# Side-chain chemistry at a minibinder interface with YcfA

The site on the bacterial protein YcfA posed a problem of mixed chemistry. Its strands and loops presented charged groups, hydroxyls and histidines, while aliphatic side chains lay among them and on an adjoining helix. Covering such a surface displaces water, which is favorable over hydrocarbon but costly wherever a polar group is left without a partner.

Target sequence: MKSISGKQLCKIVEQKGWVLKRITGSHHIYENPELEQILSIPVHRNQDLKVGTLRALMKIARLSEEDLL

Starting minibinder, 93 residues: SLQRIKELLEIMRSLLSPGLKKAYDKKANNVKKVLGKKGFSVDEGQDRVEEVADVVFLRINELIAAGDKKKRKELEKAYDDFLRASHDFILNQ

All structures and binding effects described here were predicted, and none were measured. Each step introduced one mutation into the best design so far, called the reference, and only an improvement was carried forward.

## 1. E76F

E76F was likely a wash for predicted binding. Glu76, on binder helix 4, had rested against target Ile38, and the phenylalanine reached target Arg22 and Ile29 as well. Binder Asn61 gained a hydrogen bond to the backbone of target Ile38, as did binder Asp80 to target Thr24. The contacts did not explain why these additions brought no benefit.

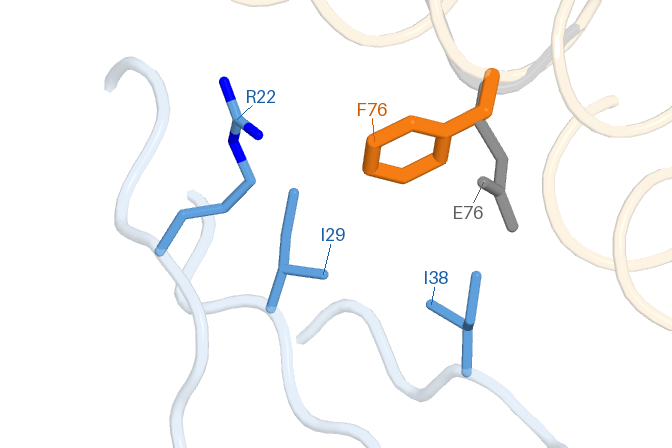
E76F beside target Arg22, Ile29 and Ile38, with the old binder laid onto the new pose; close-ups show the old side chain in gray, the new in orange and target residues in blue. Each close-up shows one of several predicted models, with close polar atoms joined by dashes; a bond that most other predictions lack is treated as absent in the text.

## 2. N61Q

Predicted binding strength for the N61Q variant seemed lower than for the reference. Asn61, on binder helix 3, had hydrogen-bonded to the backbone of target Ala56 and Ile60 and leaned on target Lys59. With glutamine, no reliable binding arrangement emerged. Because backbone partners have little freedom to move, the extra methylene may have carried the amide out of register.

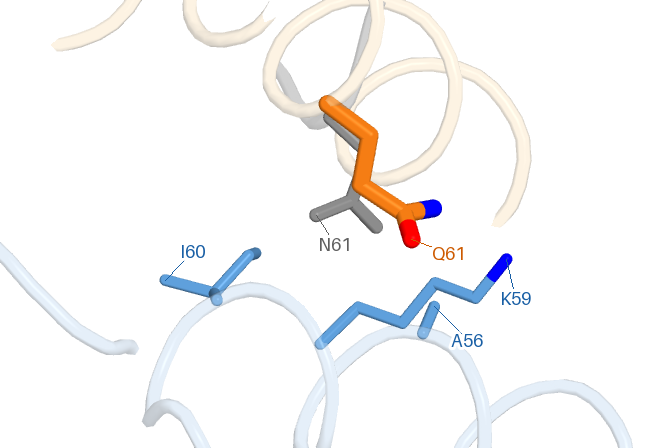
N61Q with target Ala56, Lys59 and Ile60.

## 3. F57S

Checked in silico, F57S looked like a large downgrade. Phe57, on binder helix 3, had spanned Ser40 on a target strand and Leu57 and Ile60 on the target helix. The serine variant could not be placed with confidence, suggesting that a small hydroxyl side chain was a poor cover for this mostly nonpolar patch.

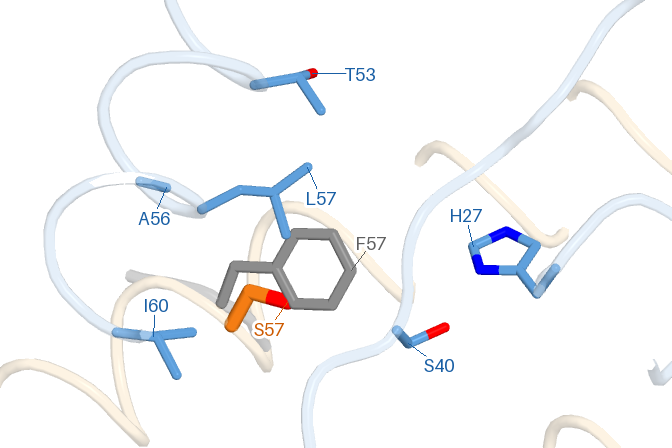
F57S amid target His27, Ser40, Thr53, Ala56, Leu57 and Ile60.

## 4. L83Y

L83Y was predicted to be a severe setback. Leu83, on binder helix 4, had lain against target His27, whereas the tyrosine variant's position on the target was uncertain. The larger, rigid ring and its hydroxyl may not have fitted the space that leucine occupied. The starting design remained the reference.

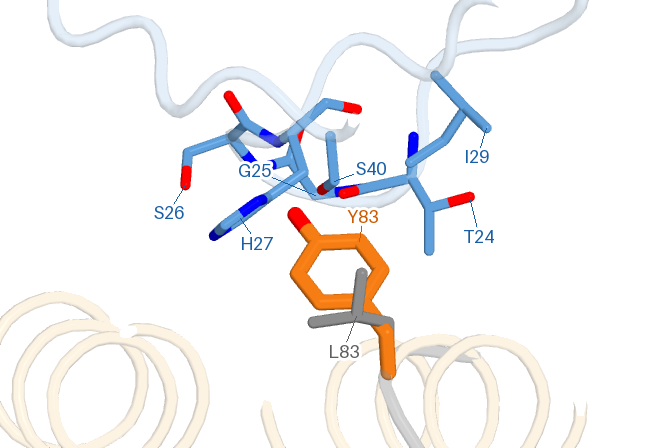
L83Y laid onto the earlier design's pose, near target Thr24, Gly25, Ser26 and His27.

## 5. D54I

Computed binding for the D54I variant seemed far stronger than for the reference. Asp54, on binder helix 3, had hydrogen-bonded to target Thr53, and isoleucine packed against that residue instead. Binder Leu58 now met target Ile60, while binder Asn61 gained contact with target Gln37 and a hydrogen bond to the backbone of target Ile38.

Burying a carboxylate carries a desolvation cost that a hydrogen bond may not repay. Isoleucine plausibly avoided this cost and helped the helix settle against the target. The variant became the reference.

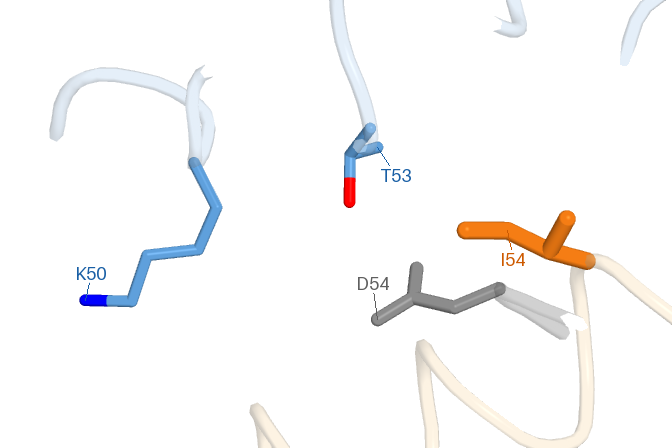
D54I with target Lys50 and Thr53.

## 6. Y79F

In silico, Y79F looked like a wash. Tyr79, on binder helix 4, had both touched and hydrogen-bonded to target Ser40. Phenylalanine preserved the packing without the bond, and binder Asp47 gained contact with target Lys50. The hydroxyl thus appeared dispensable in this background, although the reference kept tyrosine.

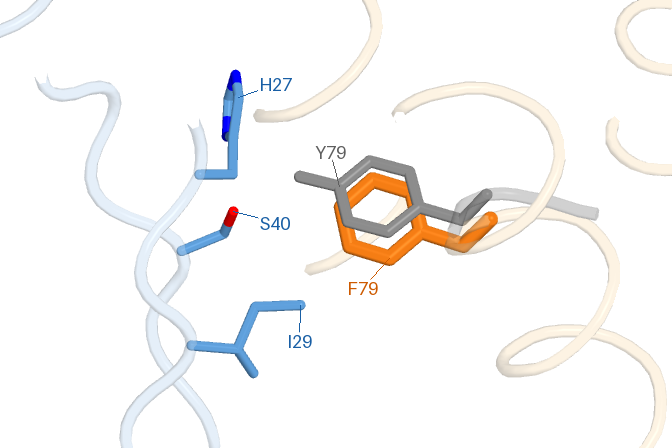
Y79F beside target His27, Ile29 and Ser40.

## 7. E50D

E50D was likely an improvement in modelled binding. Glu50, on binder helix 3, had rested on target Pro42 and hydrogen-bonded to target His44. Aspartate kept these interactions and added a hydrogen bond to target His27. Elsewhere, binder Asp47 met target Lys50, and binder His87 hydrogen-bonded to target Ser26.

The shorter side chain probably held its carboxylate better between the histidines, with less flexibility to lose on binding. E50D was carried forward alongside D54I.

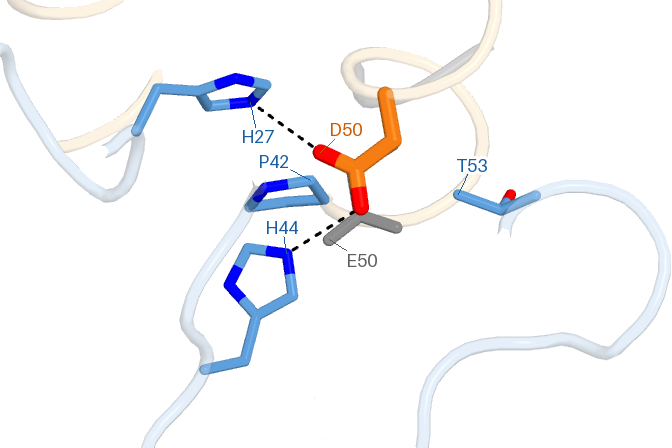
E50D among target His27, Pro42, His44 and Thr53.

## 8. R84A

Predicted affinity for the R84A variant seemed level with the reference. Arg84, on binder helix 4, had packed against target Thr24, while alanine only grazed target Thr24 and Gly25. The long cationic side chain apparently made little net contribution, and the mutation was not retained.

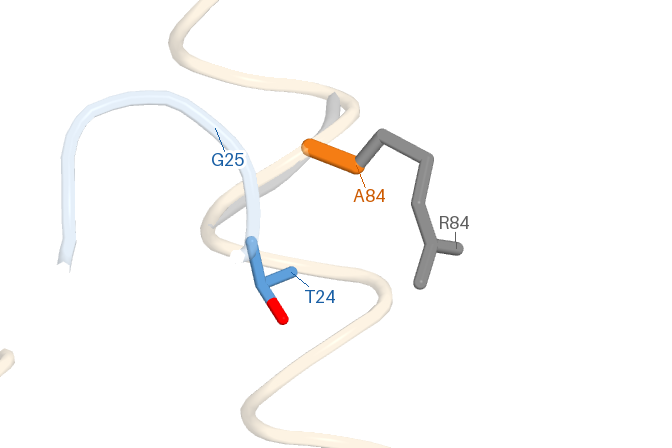
R84A next to target Thr24 and Gly25.

## 9. H87Q

Assessed computationally, H87Q looked neutral. His87, on binder helix 4, had contacted Gly25 and hydrogen-bonded to Ser26 in a target loop. Glutamine lay against the same residues without that bond, which may have been worth little where water could compete. Histidine stayed in the reference.

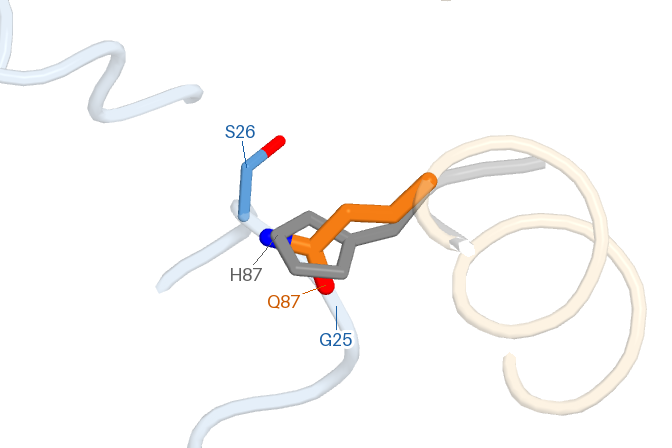
H87Q with target Gly25 and Ser26.

## 10. D43E

D43E likely made no difference to predicted binding. Asp43, on binder helix 3, had formed a hydrogen bond to target Gln47 and a salt bridge with target Lys50. Glutamate maintained the salt bridge but simply packed against the glutamine, and binder Asp50 gained packing with target His44. Flexible partners could presumably accommodate either length of acid.

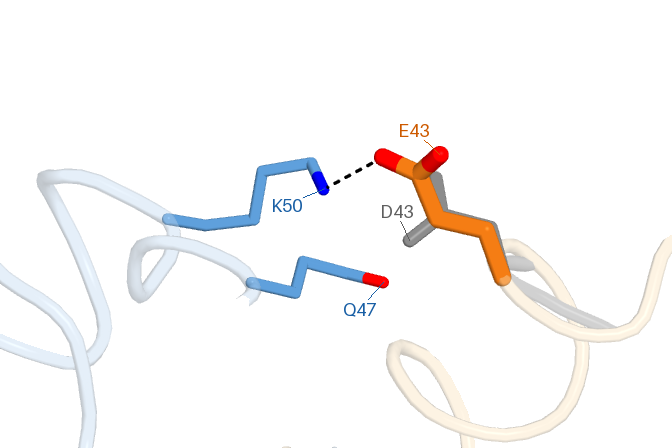
D43E beside target Gln47 and Lys50.

## 11. D43S

Modelled binding strength for the D43S variant seemed on a par with the reference. Serine gave up the salt bridge with target Lys50 and merely brushed target Gln47, while binder Asp50 again gained packing with target His44. Together with the preceding step, this suggested that the ion pair added little. Neither mutation was adopted.

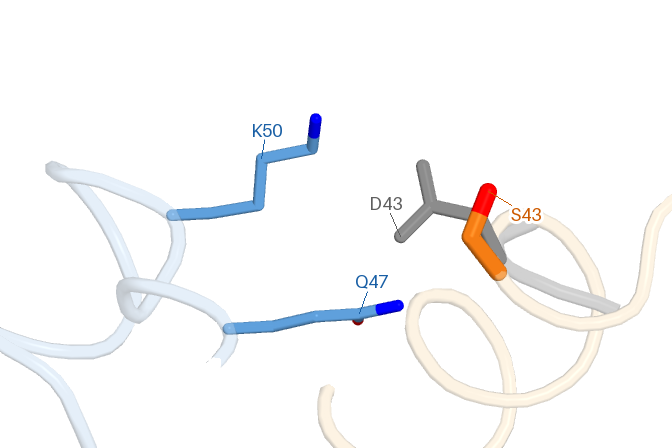
D43S beside target Gln47 and Lys50.

## 12. L83K

Checked in silico, L83K looked like a major downgrade. Lysine retained leucine's contacts with target Thr24 and His27 and added a hydrogen bond to target Ser26. However, binder Phe57 lost target Leu57 and Ile60, and binder Tyr79 no longer packed against target Ser40.

New contacts from binder Asp50, Phe57 and Ile64 to target His44, Ile29 and Ile38, respectively, did not compensate. Accommodating a partly buried charge may have disturbed the wider interface.

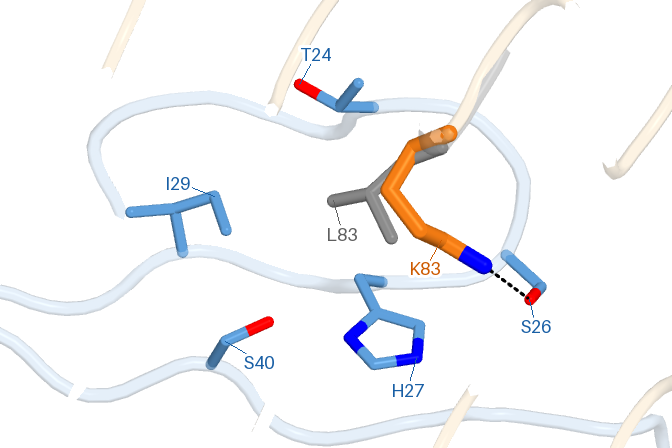
L83K with target Thr24, Ser26, His27, Ile29 and Ser40.

## 13. F57Y

F57Y was likely a setback for computed binding. Tyrosine touched the same target residues as phenylalanine, namely Ile38, Leu39, Ser40, Leu57 and Ile60, so the contacts alone did not explain the decline. Its hydroxyl might have been buried without a partner, or might have crowded the site.

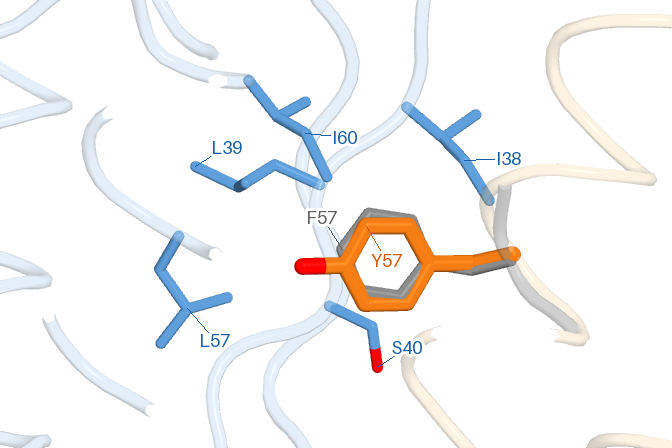
F57Y among target Ile38, Leu39, Ser40, Leu57 and Ile60.

## 14. I54K

Expected affinity for the I54K variant seemed lower than for the reference. Binder Ile54 had sat against target Thr53 and Ala56, whereas lysine only skimmed these and target Gly52. Binder Asp47 lost its packing with target Lys50, as did binder Phe57 with target Ile38 and Leu39, although binder Asp80 gained packing with target Arg22. Since both aspartate and lysine fared worse than isoleucine, this position appeared to prefer hydrocarbon to either charge.

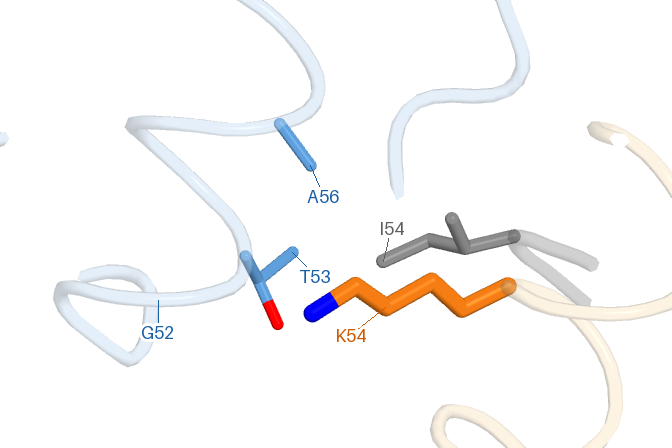
I54K near target Gly52, Thr53 and Ala56.

## 15. N61L

In the calculations, N61L looked like a steep downgrade. In the reference, binder Asn61 contacted target Gln37 and hydrogen-bonded to the backbone of target Ile38. The leucine variant yielded no dependable model of the complex. Leucine is similar in size but has no side-chain donor or acceptor, so it probably left that backbone unsatisfied.

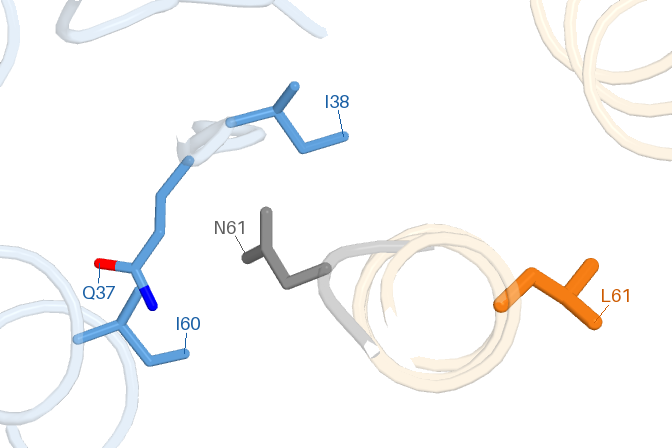
N61L laid onto the earlier design's pose, with target Gln37, Ile38 and Ile60.

## 16. F57V

F57V was predicted to be an improvement. Whereas phenylalanine had contacted target Ile38, Leu39, Ser40, Leu57 and Ile60, valine met only target Ile38. Binder Ile54 exchanged its contact with target Thr53 for target Leu57, and binder Tyr79 gained a hydrogen bond to target His27.

A compact nonpolar group may have let its neighbors seat more favorably. That reading also fitted the losses with polar serine and with bulky, hydroxyl-bearing tyrosine. F57V entered the reference.

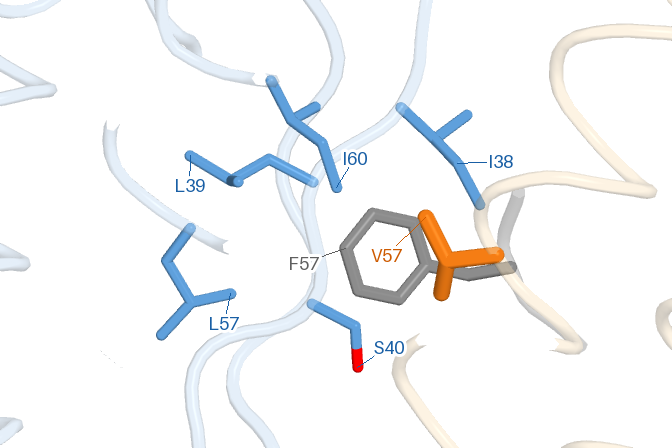
F57V among target Ile38, Leu39, Ser40, Leu57 and Ile60.

## 17. H87T

Predicted binding strength for the H87T variant seemed level with the reference. Threonine preserved histidine's contact with target Gly25 and added a hydrogen bond to the backbone of target Ser26. As with glutamine, altered hydrogen bonding at this loop appeared to matter little, and histidine was retained.

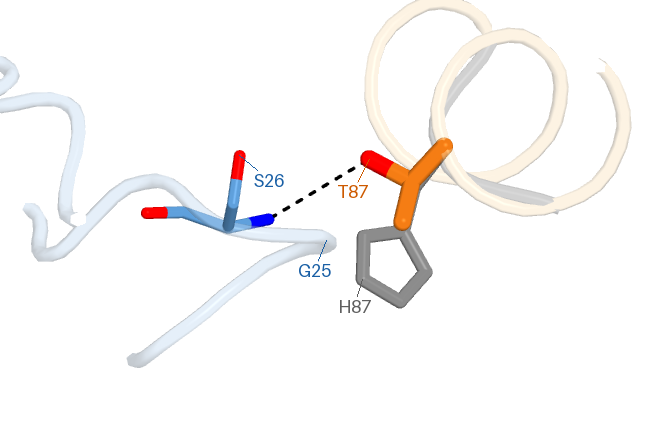
H87T with target Gly25 and Ser26.

## The resulting design and the preferences of the site

The best design combined E50D+D54I+F57V, all on helix 3, and was predicted to bind far better than the start.

Final sequence: SLQRIKELLEIMRSLLSPGLKKAYDKKANNVKKVLGKKGFSVDEGQDRVDEVAIVVVLRINELIAAGDKKKRKELEKAYDDFLRASHDFILNQ

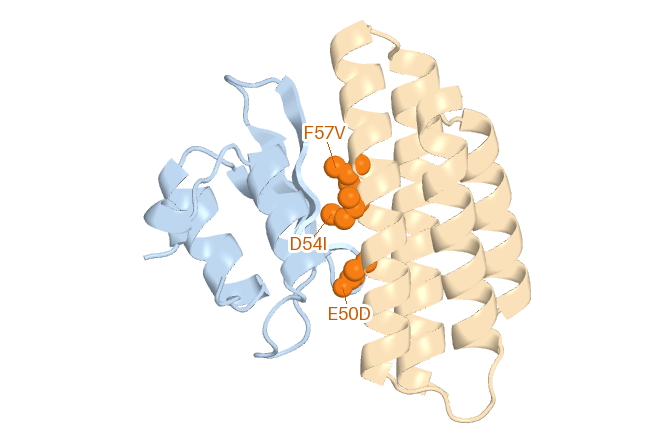
The final complex, with the target in pale blue, the binder in pale orange and the side chains of E50D+D54I+F57V as orange spheres.

The predictions favored an interface carried by binder positions 50, 54, 57, 61 and 83. Its nonpolar part was best served by aliphatic side chains: binder Ile54 against target Ala56 and Leu57, binder Val57 against target Ile38, and binder Leu83 against target Thr24 and His27. Its polar part was best served by short hydrogen-bonding side chains, with binder Asp50 engaging target His27 and His44, and binder Asn61 the backbone of target Ile38.

Binder positions 43, 76, 84 and 87 tolerated the substitutions tried, and position 79 accepted either tyrosine or phenylalanine. The final model also paired binder Asp47, Arg72 and Asp80 in salt bridges with target Lys50, Glu31 and Arg22, respectively, but their importance went untested.

On the binder, the predictions argued against charge at position 54, serine or tyrosine at 57, lysine or tyrosine at 83, the longer acid at 50, and a longer amide or leucine at 61. Overall, they favored side chains of suitable size and polarity at these positions over additional contacts elsewhere.